Target, an ATP-binding sugar transporter: MPLPLKKAVDSLFNRCGTIGNYQGRGVLFLLIEPDEVVGVGFVKAHTDTHFMKIRMSDAPDLAVGDTIETDAVTYRVHKEPVKDIHNLVWSVDVLCN

Starting nanobody, numbered sequentially along its chain: QVQLQESGGGLVQAGGSLRLSCAASGSISSSDNLGWYRQAPGKQRELVAAIFPSGTLGYANSVKGRFTISRDNAANTVYLQMNSLKPEDTAVYYCNVASYSGRRTYDNYWGQGTQVTVSS

Here is the predicted structure of the unmutated complex.
Amino acid sequence: MPLPLKKAVDSLFNRCGTIGNYQGRGVLFLLIEPDEVVGVGFVKAHTDTHFMKIRMSDAPDLAVGDTIETDAVTYRVHKEPVKDIHNLVWSVDVLCN
Amino acid sequence: QVQLQESGGGLVQAGGSLRLSCAASGSISSSDNLGWYRQAPGKQRELVAAIFPSGTLGYANSVKGRFTISRDNAANTVYLQMNSLKPEDTAVYYCNVASYSGRRTYDNYWGQGTQVTVSS
Repeated sequence: MPLPLKKAVDSLFNRCGTIGNYQGRGVLFLLIEPDEVVGVGFVKAHTDTHFMKIRMSDAPDLAVGDTIETDAVTYRVHKEPVKDIHNLVWSVDVLCN
Repeated sequence: QVQLQESGGGLVQAGGSLRLSCAASGSISSSDNLGWYRQAPGKQRELVAAIFPSGTLGYANSVKGRFTISRDNAANTVYLQMNSLKPEDTAVYYCNVASYSGRRTYDNYWGQGTQVTVSS
């Protein structure tokens, strides 16, 4: 695994990440909004669904049904988390309550 | 194993600053998260700031730009510098060490807390 890639991931999460509580431990995540659907005939029916990036070092055992709690909302892992090709970052579909 | 003692809380006017300290005794692993949580009356305890093993820092959105977490390894102490305080920051603040013990299990060590009260 290239050493500069891990440092780049850590730098991105340090600069842009938000903290959440995962099973009593802090994690950094990035909340990635999909392209907004615009138009009179379209309803934003998916307002509770979000795309999230989480460092694998923060949550090595991340699984469907796990929660990430913040001061504003709690996110729940909706689908099986997907690893990136370098095994550094989870890509996760989450629901808000 | 680890004992934590917070200090530095008190009463402060809105817009003011406080610095919280958390003295640790005992062993902290290099793989542990260090953090500050807070709990306001009638609310759940929430994570405010953390230092991760990689050295990265994390903050709740409600405190970004106002709070700074840091540590002094020689003094075995974690700090929370709180600037531009608001009445919404009123809470008991807890220092935390969180360890991953395997099998999806995390062990948490907590201090007794220090009260921060922000008057308008």

All structures and binding effects here are model predictions, and experiments might show something different.

## Variant 1: T56V/G58R/Y100H

What T56V/G58R/Y100H produces is much weaker predicted binding, with no reliable placement on the target. In the starting binder, Thr56 hydrogen-bonds to target Arg55, Gly58 grazes target Ile19 and Leu28, and Tyr100 rests on target Pro60 while bonding to Asp61. The edits remove hydroxyl groups and put a long, charged side chain beside a hydrophobic patch, but their effects cannot be separated.

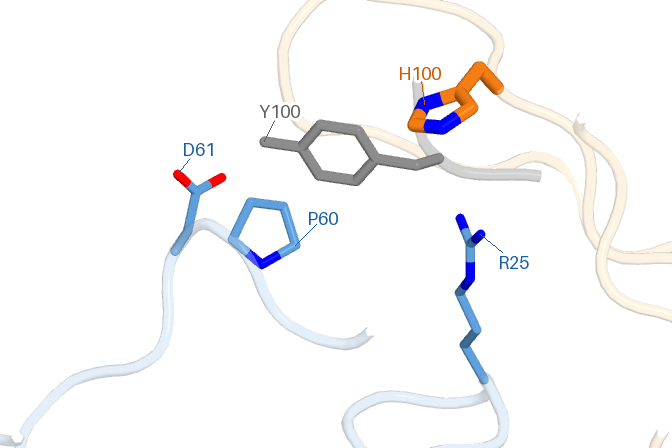
Y100H laid onto the earlier pose, with the old side chain in gray, the new one in orange and target Arg25, Pro60 and Asp61 in blue. Only one of the repeated predictions is pictured each time, with dashes for its possible hydrogen bonds; only those that persist from model to model count as bonds in the text.

## Variant 2: Y59W

When Y59W is introduced into the running best, still the starting design, predicted binding declines sharply. Tyr59 in the binder's CDR2 only brushes target Ile19, yet with tryptophan there no convincing complex forms. So light a contact does not explain the loss.

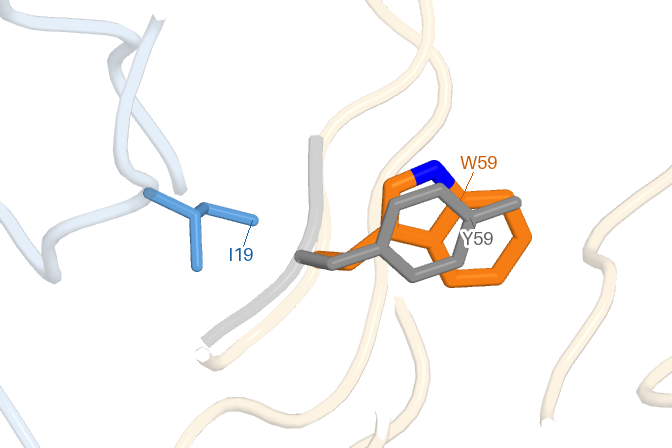
Y59W shown with target Ile19.

## Variant 3: F52L/S54T

In the F52L/S54T variant, predicted recognition of the target is improved over the running best, and both CDR2 edits are carried forward. Leu52 keeps the phenylalanine's contacts with target Ile19, Gly26 and Leu28 but gives up Val27 and Asp58. Thr54 loses the serine's hydrogen bond to target Arg55.

Elsewhere, binder Ser31 and Asn33 lose bonds to target Arg25, while framework Tyr37 gains a bond to target Asn21 and contact with Gly24. The binder may be settling into a better overall fit, though neither edit can be credited alone.

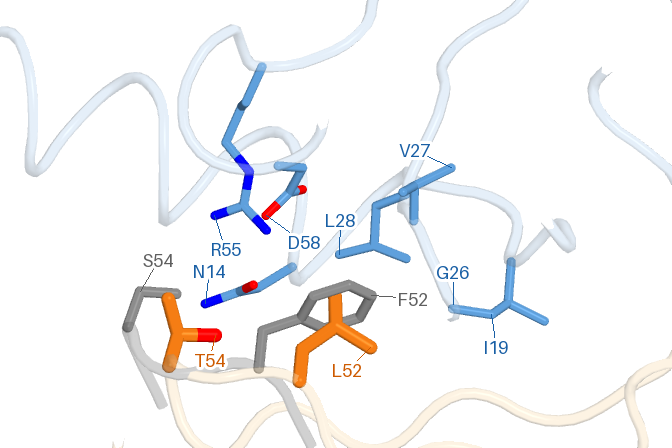
F52L/S54T with target Asn14, Ile19, Gly26, Val27, Leu28, Arg55 and Asp58.

## Variant 4: Y59P/Y100R/Y106S

What Y59P/Y100R/Y106S produces is far weaker modelled binding, and the complex becomes uncertain. In the running best, CDR3 Tyr106 lies against target Arg25 and Pro60, whereas binder Tyr59 and Tyr100 make only glancing contacts. Losing the ring at 106 could be costly, as could constraining the backbone with proline or bringing another positive charge toward target Arg25.

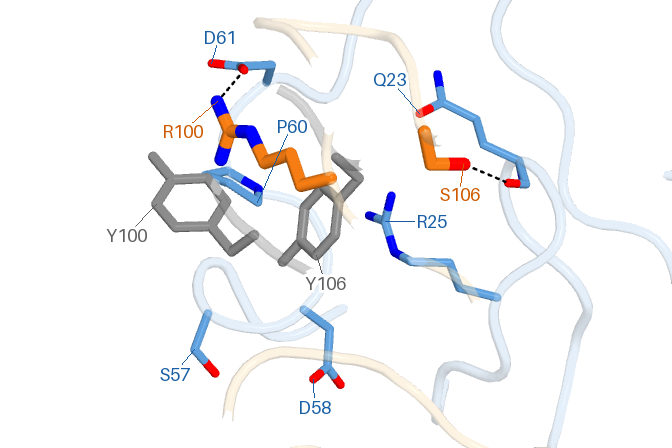
Y106S and Y100R with target residues including Arg25, Pro60 and Asp61.

## Variant 5: T56G/R104G/T105S

When T56G/R104G/T105S is introduced, predicted binding improves, and this becomes the running best. Binder Gly56 gives up the threonine's bond to target Asn14 and its contact with Leu28. In CDR3, Gly104 no longer leans on target Asp61 as the arginine did, and Ser105 just reaches that residue.

The gains are at unedited positions: binder Thr54 now meets target Asp10 and bonds to Asn14, and binder Leu52 reaches target Val27. Smaller side chains may let CDR2 seat more closely, but no single edit is isolated.

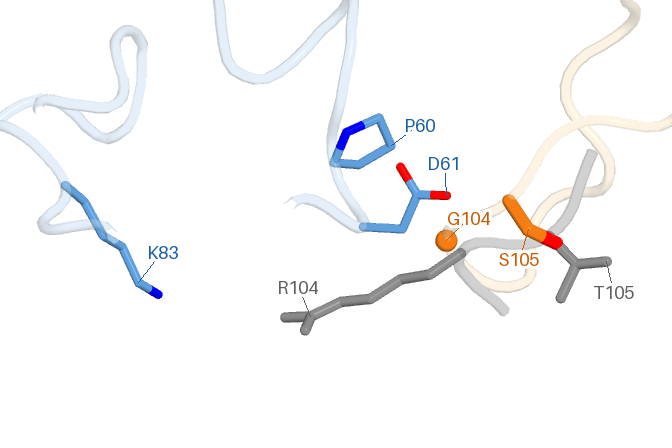
R104G and T105S with target Pro60, Asp61 and Lys83.

## Variant 6: S105G/Y106T

In the S105G/Y106T variant, computed recognition is poorer than in the running best. Binder Tyr106 covers target Arg25 and Pro60 and bonds to the backbone of Ser57. Threonine instead bonds to target Arg25 and the Gln23 backbone, while binder Gly105 stays peripheral. Framework Tyr37 also loses its hold on target Asn21 and Gly24. The new hydrogen bonds apparently do not repay the lost aromatic contacts.

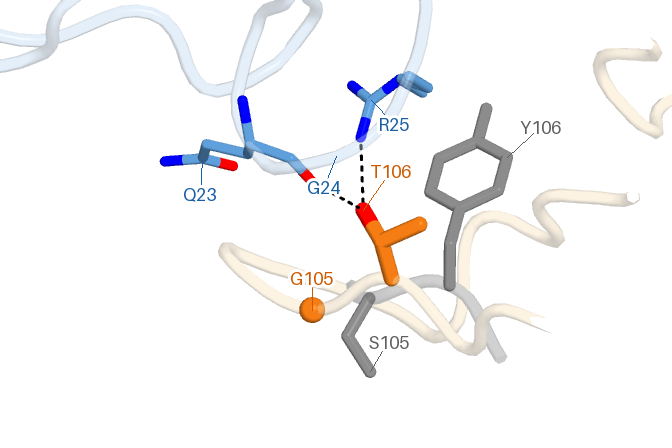
S105G/Y106T with target Gln23, Gly24 and Arg25, the old binder laid onto the new pose.

## Variant 7: N33R

What N33R produces is weaker predicted binding. Asn33 in CDR1 sits against target Arg25 and bonds to the Gly26 backbone. Arginine reaches farther, bonding to the backbone of target Ser57 and forming a salt bridge with Asp58, but it also places its positive charge beside target Arg25. That repulsion, perhaps with the lost contact between binder Leu52 and target Val27, seems to outweigh the salt bridge.

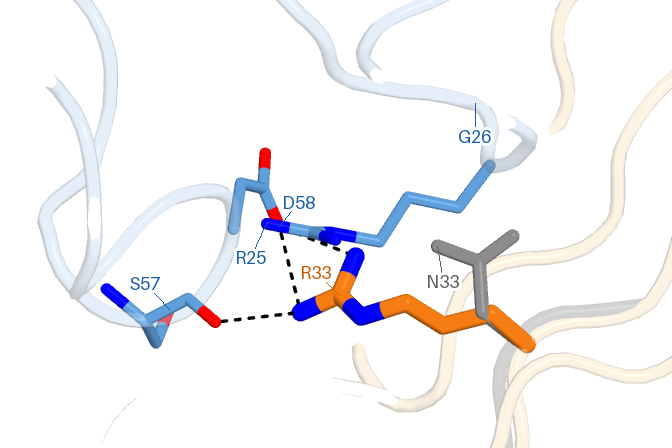
N33R with target Arg25, Gly26, Ser57 and Asp58.

## Variant 8: Y59W/Y106G

When Y59W/Y106G is introduced into the running best, modelled binding declines steeply. Binder Trp59 skims target Ile19 just as tyrosine does, while Gly106 abandons target Arg25, Ser57 and Pro60. A new salt bridge from binder Arg103 to target Asp66 does not compensate. The missing ring is a plausible cause, but Y59W is damaging by itself in variant 2, so both edits may contribute.

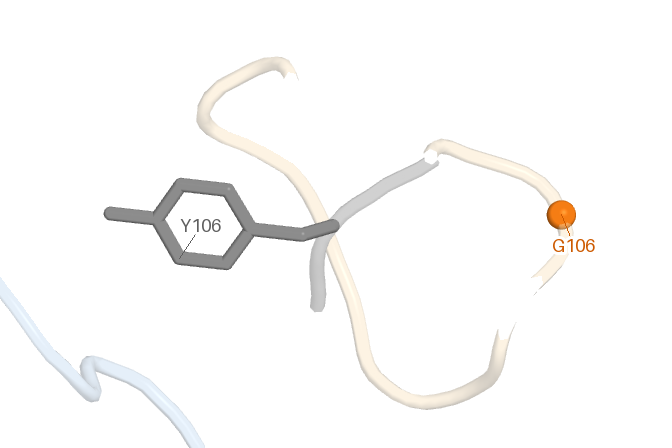
Y106G, the old binder laid onto the new pose, with no target residue close enough to draw.

## Variant 9: G104L/Y106L

In the G104L/Y106L variant, predicted recognition is much poorer than in the running best. Binder Leu106 retains contact with target Arg25 but loses Pro60 and the bond to Ser57, and binder Leu104 hardly engages target Asp61. Framework Tyr37 loses its bond to target Asn21, and binder Ala98 leaves target Arg25. Hydrophobic bulk alone seems a poor substitute for tyrosine, although the edit at 104 may share the blame.

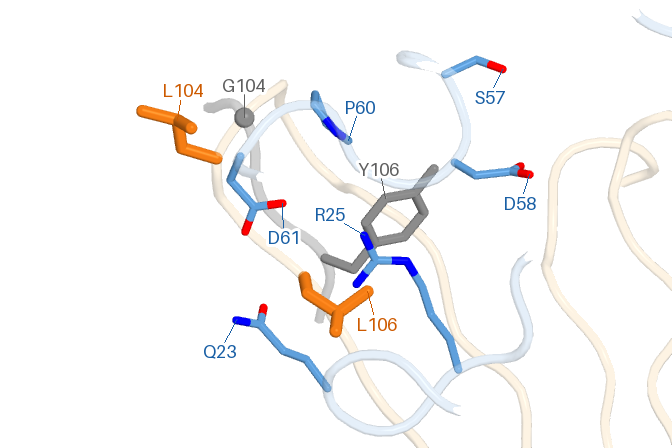
G104L/Y106L with target residues including Arg25, Ser57, Pro60 and Asp61.

## Variant 10: N33Y/A50E

What N33Y/A50E produces is far weaker computed binding, with no dependable bound structure. In the running best, Asn33 contacts target Arg25 and Gly26, and CDR2 Ala50 sits against target Ile19. Glutamate would push a charge against that hydrophobic side chain, where shedding water is costly, while tyrosine adds bulk to CDR1. This variant alone cannot tell which matters.

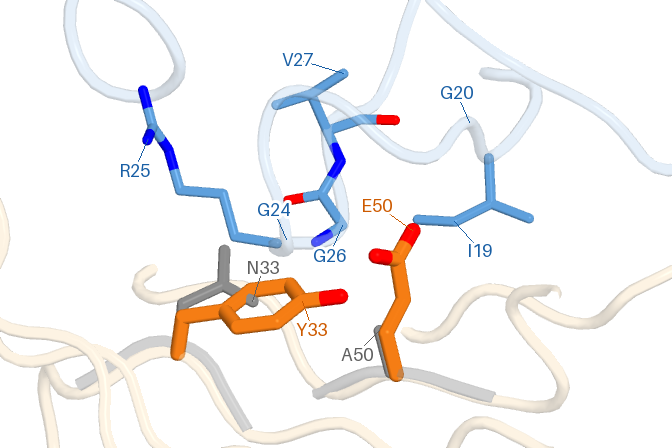
N33Y/A50E laid onto the earlier pose, with target residues including Ile19, Arg25 and Gly26.

## Variant 11: Y106I

When Y106I is introduced, predicted binding declines. Isoleucine keeps contact with target Arg25 and adds Tyr22 and Gln23, but loses Pro60 and the hydrogen bond to the Ser57 backbone. This edit isolates binder position 106, and suggests that a flat ring with a hydroxyl suits the surface around target Arg25 better than a branched aliphatic chain.

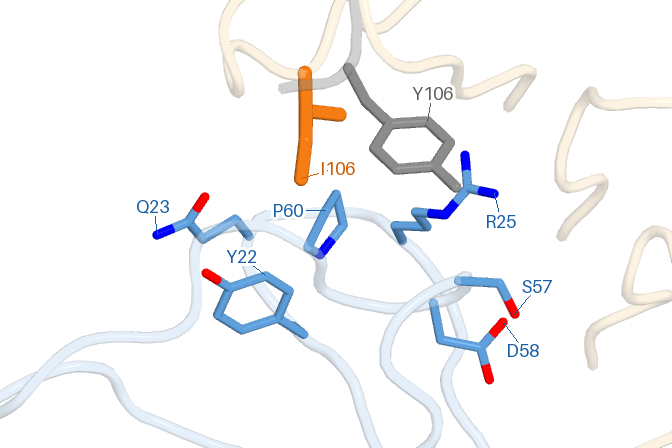
Y106I with target Tyr22, Gln23, Arg25, Ser57, Asp58 and Pro60.

## Variant 12: N33Y

In the N33Y variant, modelled recognition is improved over the running best, and the edit is kept. Binder Tyr33 stays against target Arg25, trades the bond to Gly26 for bonds to Asp58 and the Ser57 backbone, and also lies against Asp58. Binder Ala60 gains contact with target Asp71, while binder Tyr106 loses target Pro60.

Tyrosine reaches the same partners as the arginine of variant 7, and probably succeeds because it carries no positive charge. The result also points to A50E as the damaging edit in variant 10.

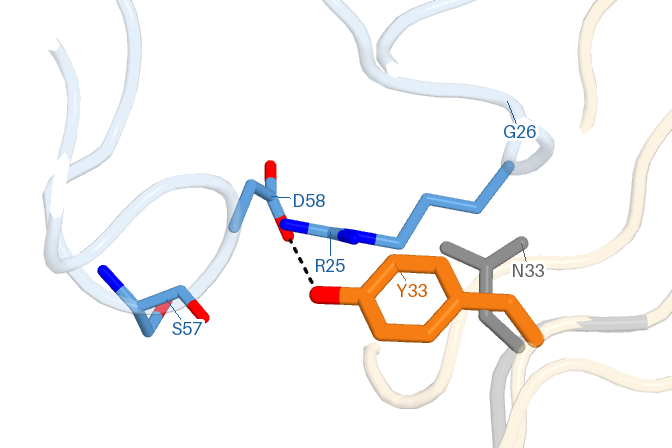
N33Y with target Arg25, Gly26, Ser57 and Asp58.

## Variant 13: L52K/L57R

What L52K/L57R produces is much weaker predicted binding, and the binder cannot be placed reliably. In the running best, Leu52 nestles against the target strand at Gly26, Val27 and Leu28, and binder Leu57 lightly touches target Leu28. Both edits bring positive charge to a largely nonpolar patch near target Arg55, which is probably a poor environment for it.

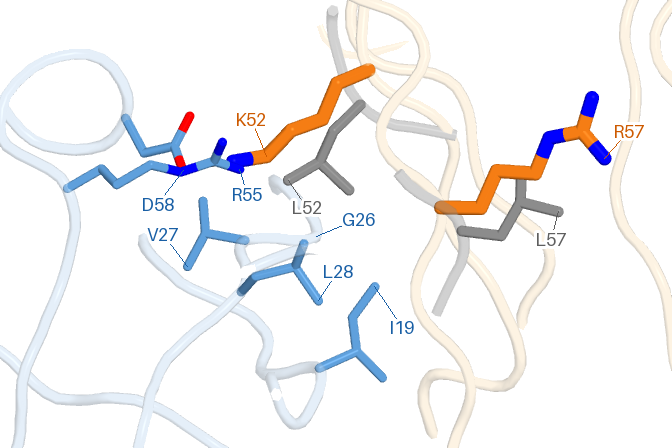
L52K/L57R with target Ile19, Gly26, Val27, Leu28, Arg55 and Asp58.

## Variant 14: G55V/L57V

When G55V/L57V is introduced into the running best, computed binding declines sharply. Binder position 55 goes from slight contact with target Asn14 to backbone bonds with Asn14 and Arg55, while binder Val57 remains marginal. However, neighbouring Thr54 loses its bonds to target Asn14 and its contact with Asp10, and framework Glu46 comes near the like charge of target Asp71. Glycine may permit a CDR2 turn that valine distorts, though G55V is not tested alone.

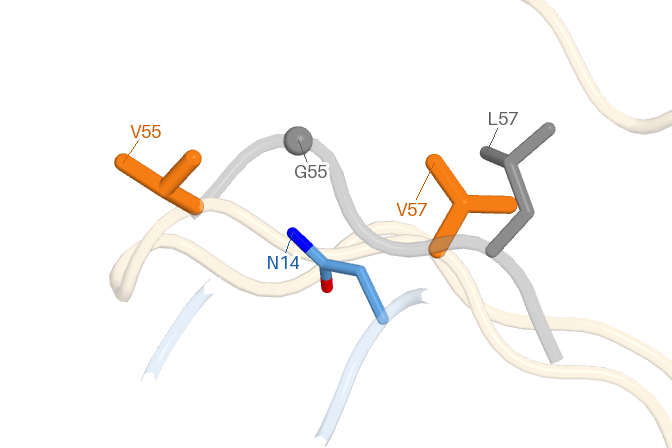
G55V/L57V with target Asn14.

## Variant 15: T54S

In the T54S variant, predicted recognition is about equal to that of the running best, so Thr54 stays. Serine preserves the hydrogen bonds to target Asn14 and Arg55 and the contact with Asp10. It loses the threonine's packing against target Arg55, while the backbone of binder Gly56 gains a bond to target Asn14. The hydroxyl appears to matter more than the methyl group.

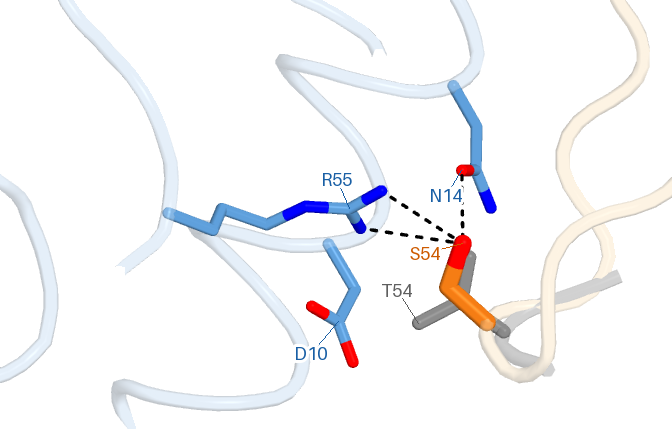
T54S with target Asp10, Asn14 and Arg55.

## Variant 16: G58D

What G58D produces is far weaker modelled binding, without a credible complex. Binder Gly58 only just meets target Ile19, but light contact from a glycine need not mean there is room to spare. An aspartate here probably crowds the target strand and puts a charge beside nonpolar side chains.

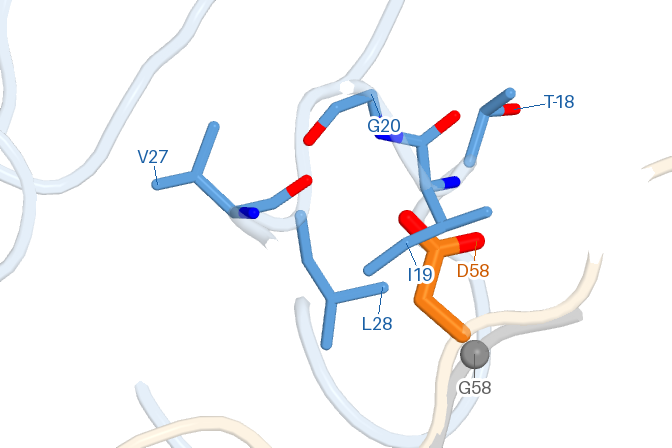
G58D laid onto the earlier pose, with target Thr18, Ile19, Gly20, Val27 and Leu28.

## Variant 17: L52K

When L52K is introduced alone, predicted binding declines steeply, and no trustworthy pose remains. This edit is therefore enough to give a loss like that of variant 13. Both phenylalanine and leucine at binder position 52 can lie against target Gly26 and Leu28, whereas lysine would probably have to bury its charged tip.

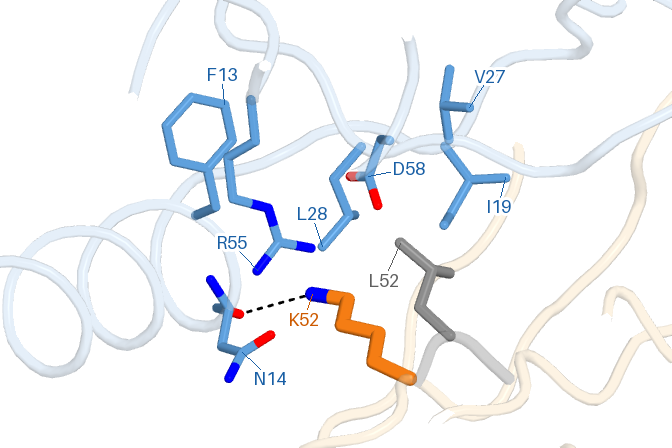
L52K with target residues including Ile19, Val27, Leu28 and Arg55.

## Variant 18: G58R

In the G58R variant, computed recognition is far poorer than in the running best. Replacing the binder's glycine beside target Ile19 again leaves the complex unresolved. Since both charges fail here, a lack of space or an intolerance of buried charge is likelier than a specific repulsion. G58R may also account for much of the loss in variant 1.

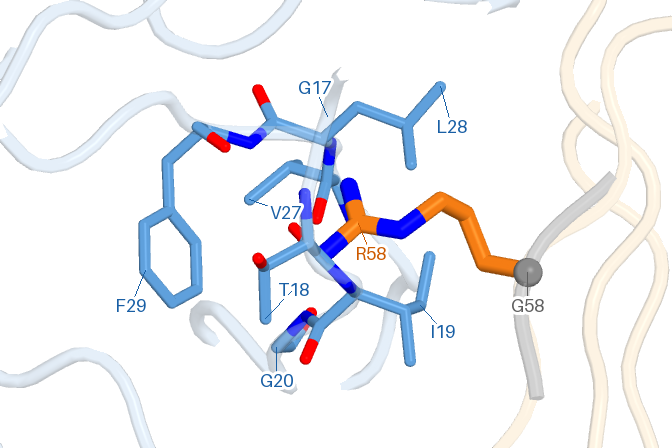
G58R laid onto the earlier pose, with target residues including Ile19, Val27 and Leu28.

## Variant 19: Y33N/G56D

What Y33N/G56D produces is weaker predicted binding, and neither edit is kept. Binder Asn33 recovers its bond to target Gly26 but surrenders Ser57 and Asp58. Binder Asp56 presses on target Asn14 and Leu28 and forms a salt bridge with Arg55, yet binder Thr54 loses its hold on target Asp10 and Asn14. Undoing the gain of variant 12 probably contributes, and the separate effect of G56D is unknown.

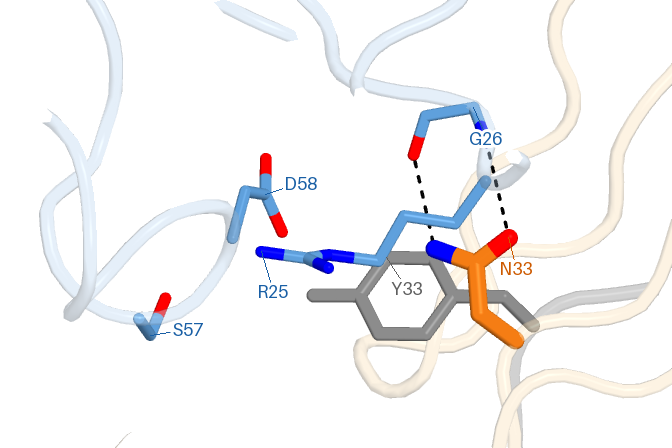
Y33N with target Arg25, Gly26, Ser57 and Asp58.

## The final design

The best design overall is variant 12, which carries N33Y/F52L/S54T/T56G/R104G/T105S. It is predicted to bind far better than the start, and its interface is modelled with confidence.

Final sequence: QVQLQESGGGLVQAGGSLRLSCAASGSISSSDYLGWYRQAPGKQRELVAAILPTGGLGYANSVKGRFTISRDNAANTVYLQMNSLKPEDTAVYYCNVASYSGRGSYDNYWGQGTQVTVSS

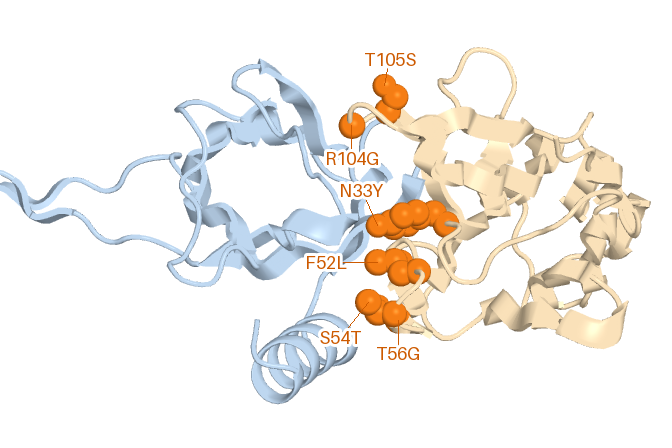
The whole final complex, with the target in pale blue, the binder in pale orange and side chains that differ from the start as orange spheres.

## What this target wants

The predictions favor uncharged aromatic side chains around target Arg25. Tyrosine at binder position 33 lies against it while hydrogen-bonding to target Ser57 and Asp58. Binder Tyr106 and Ala98 also contact that arginine, and every variant that replaces Tyr106 fares worse.

In CDR2, they favor nonpolar residues against the target strands: a small alanine at 50 facing target Ile19, and leucine at 52 facing target Gly26, Val27 and Leu28. Binder position 54 suits a small hydroxyl side chain, threonine or serine, bonding to target Asn14 and Arg55. Glycine is best retained at binder position 58 and probably 55, while the small residues at 56, 104 and 105 are supported only as a group.

The framework also carries part of the modelled interface, though these positions are not edited. Tyr37 and Leu47 meet target Asn21, and binder Ala60, Asn61 and Ser62 gather around target Asp71.

The predictions argue against charge at binder positions 50, 52 and 58, arginine at 33 and tryptophan at 59. New salt bridges and hydrogen bonds repeatedly appear in variants that fare worse, so they are worth pursuing only where the existing contacts of binder Tyr33, Tyr37, Leu52, Thr54 and Tyr106 largely survive.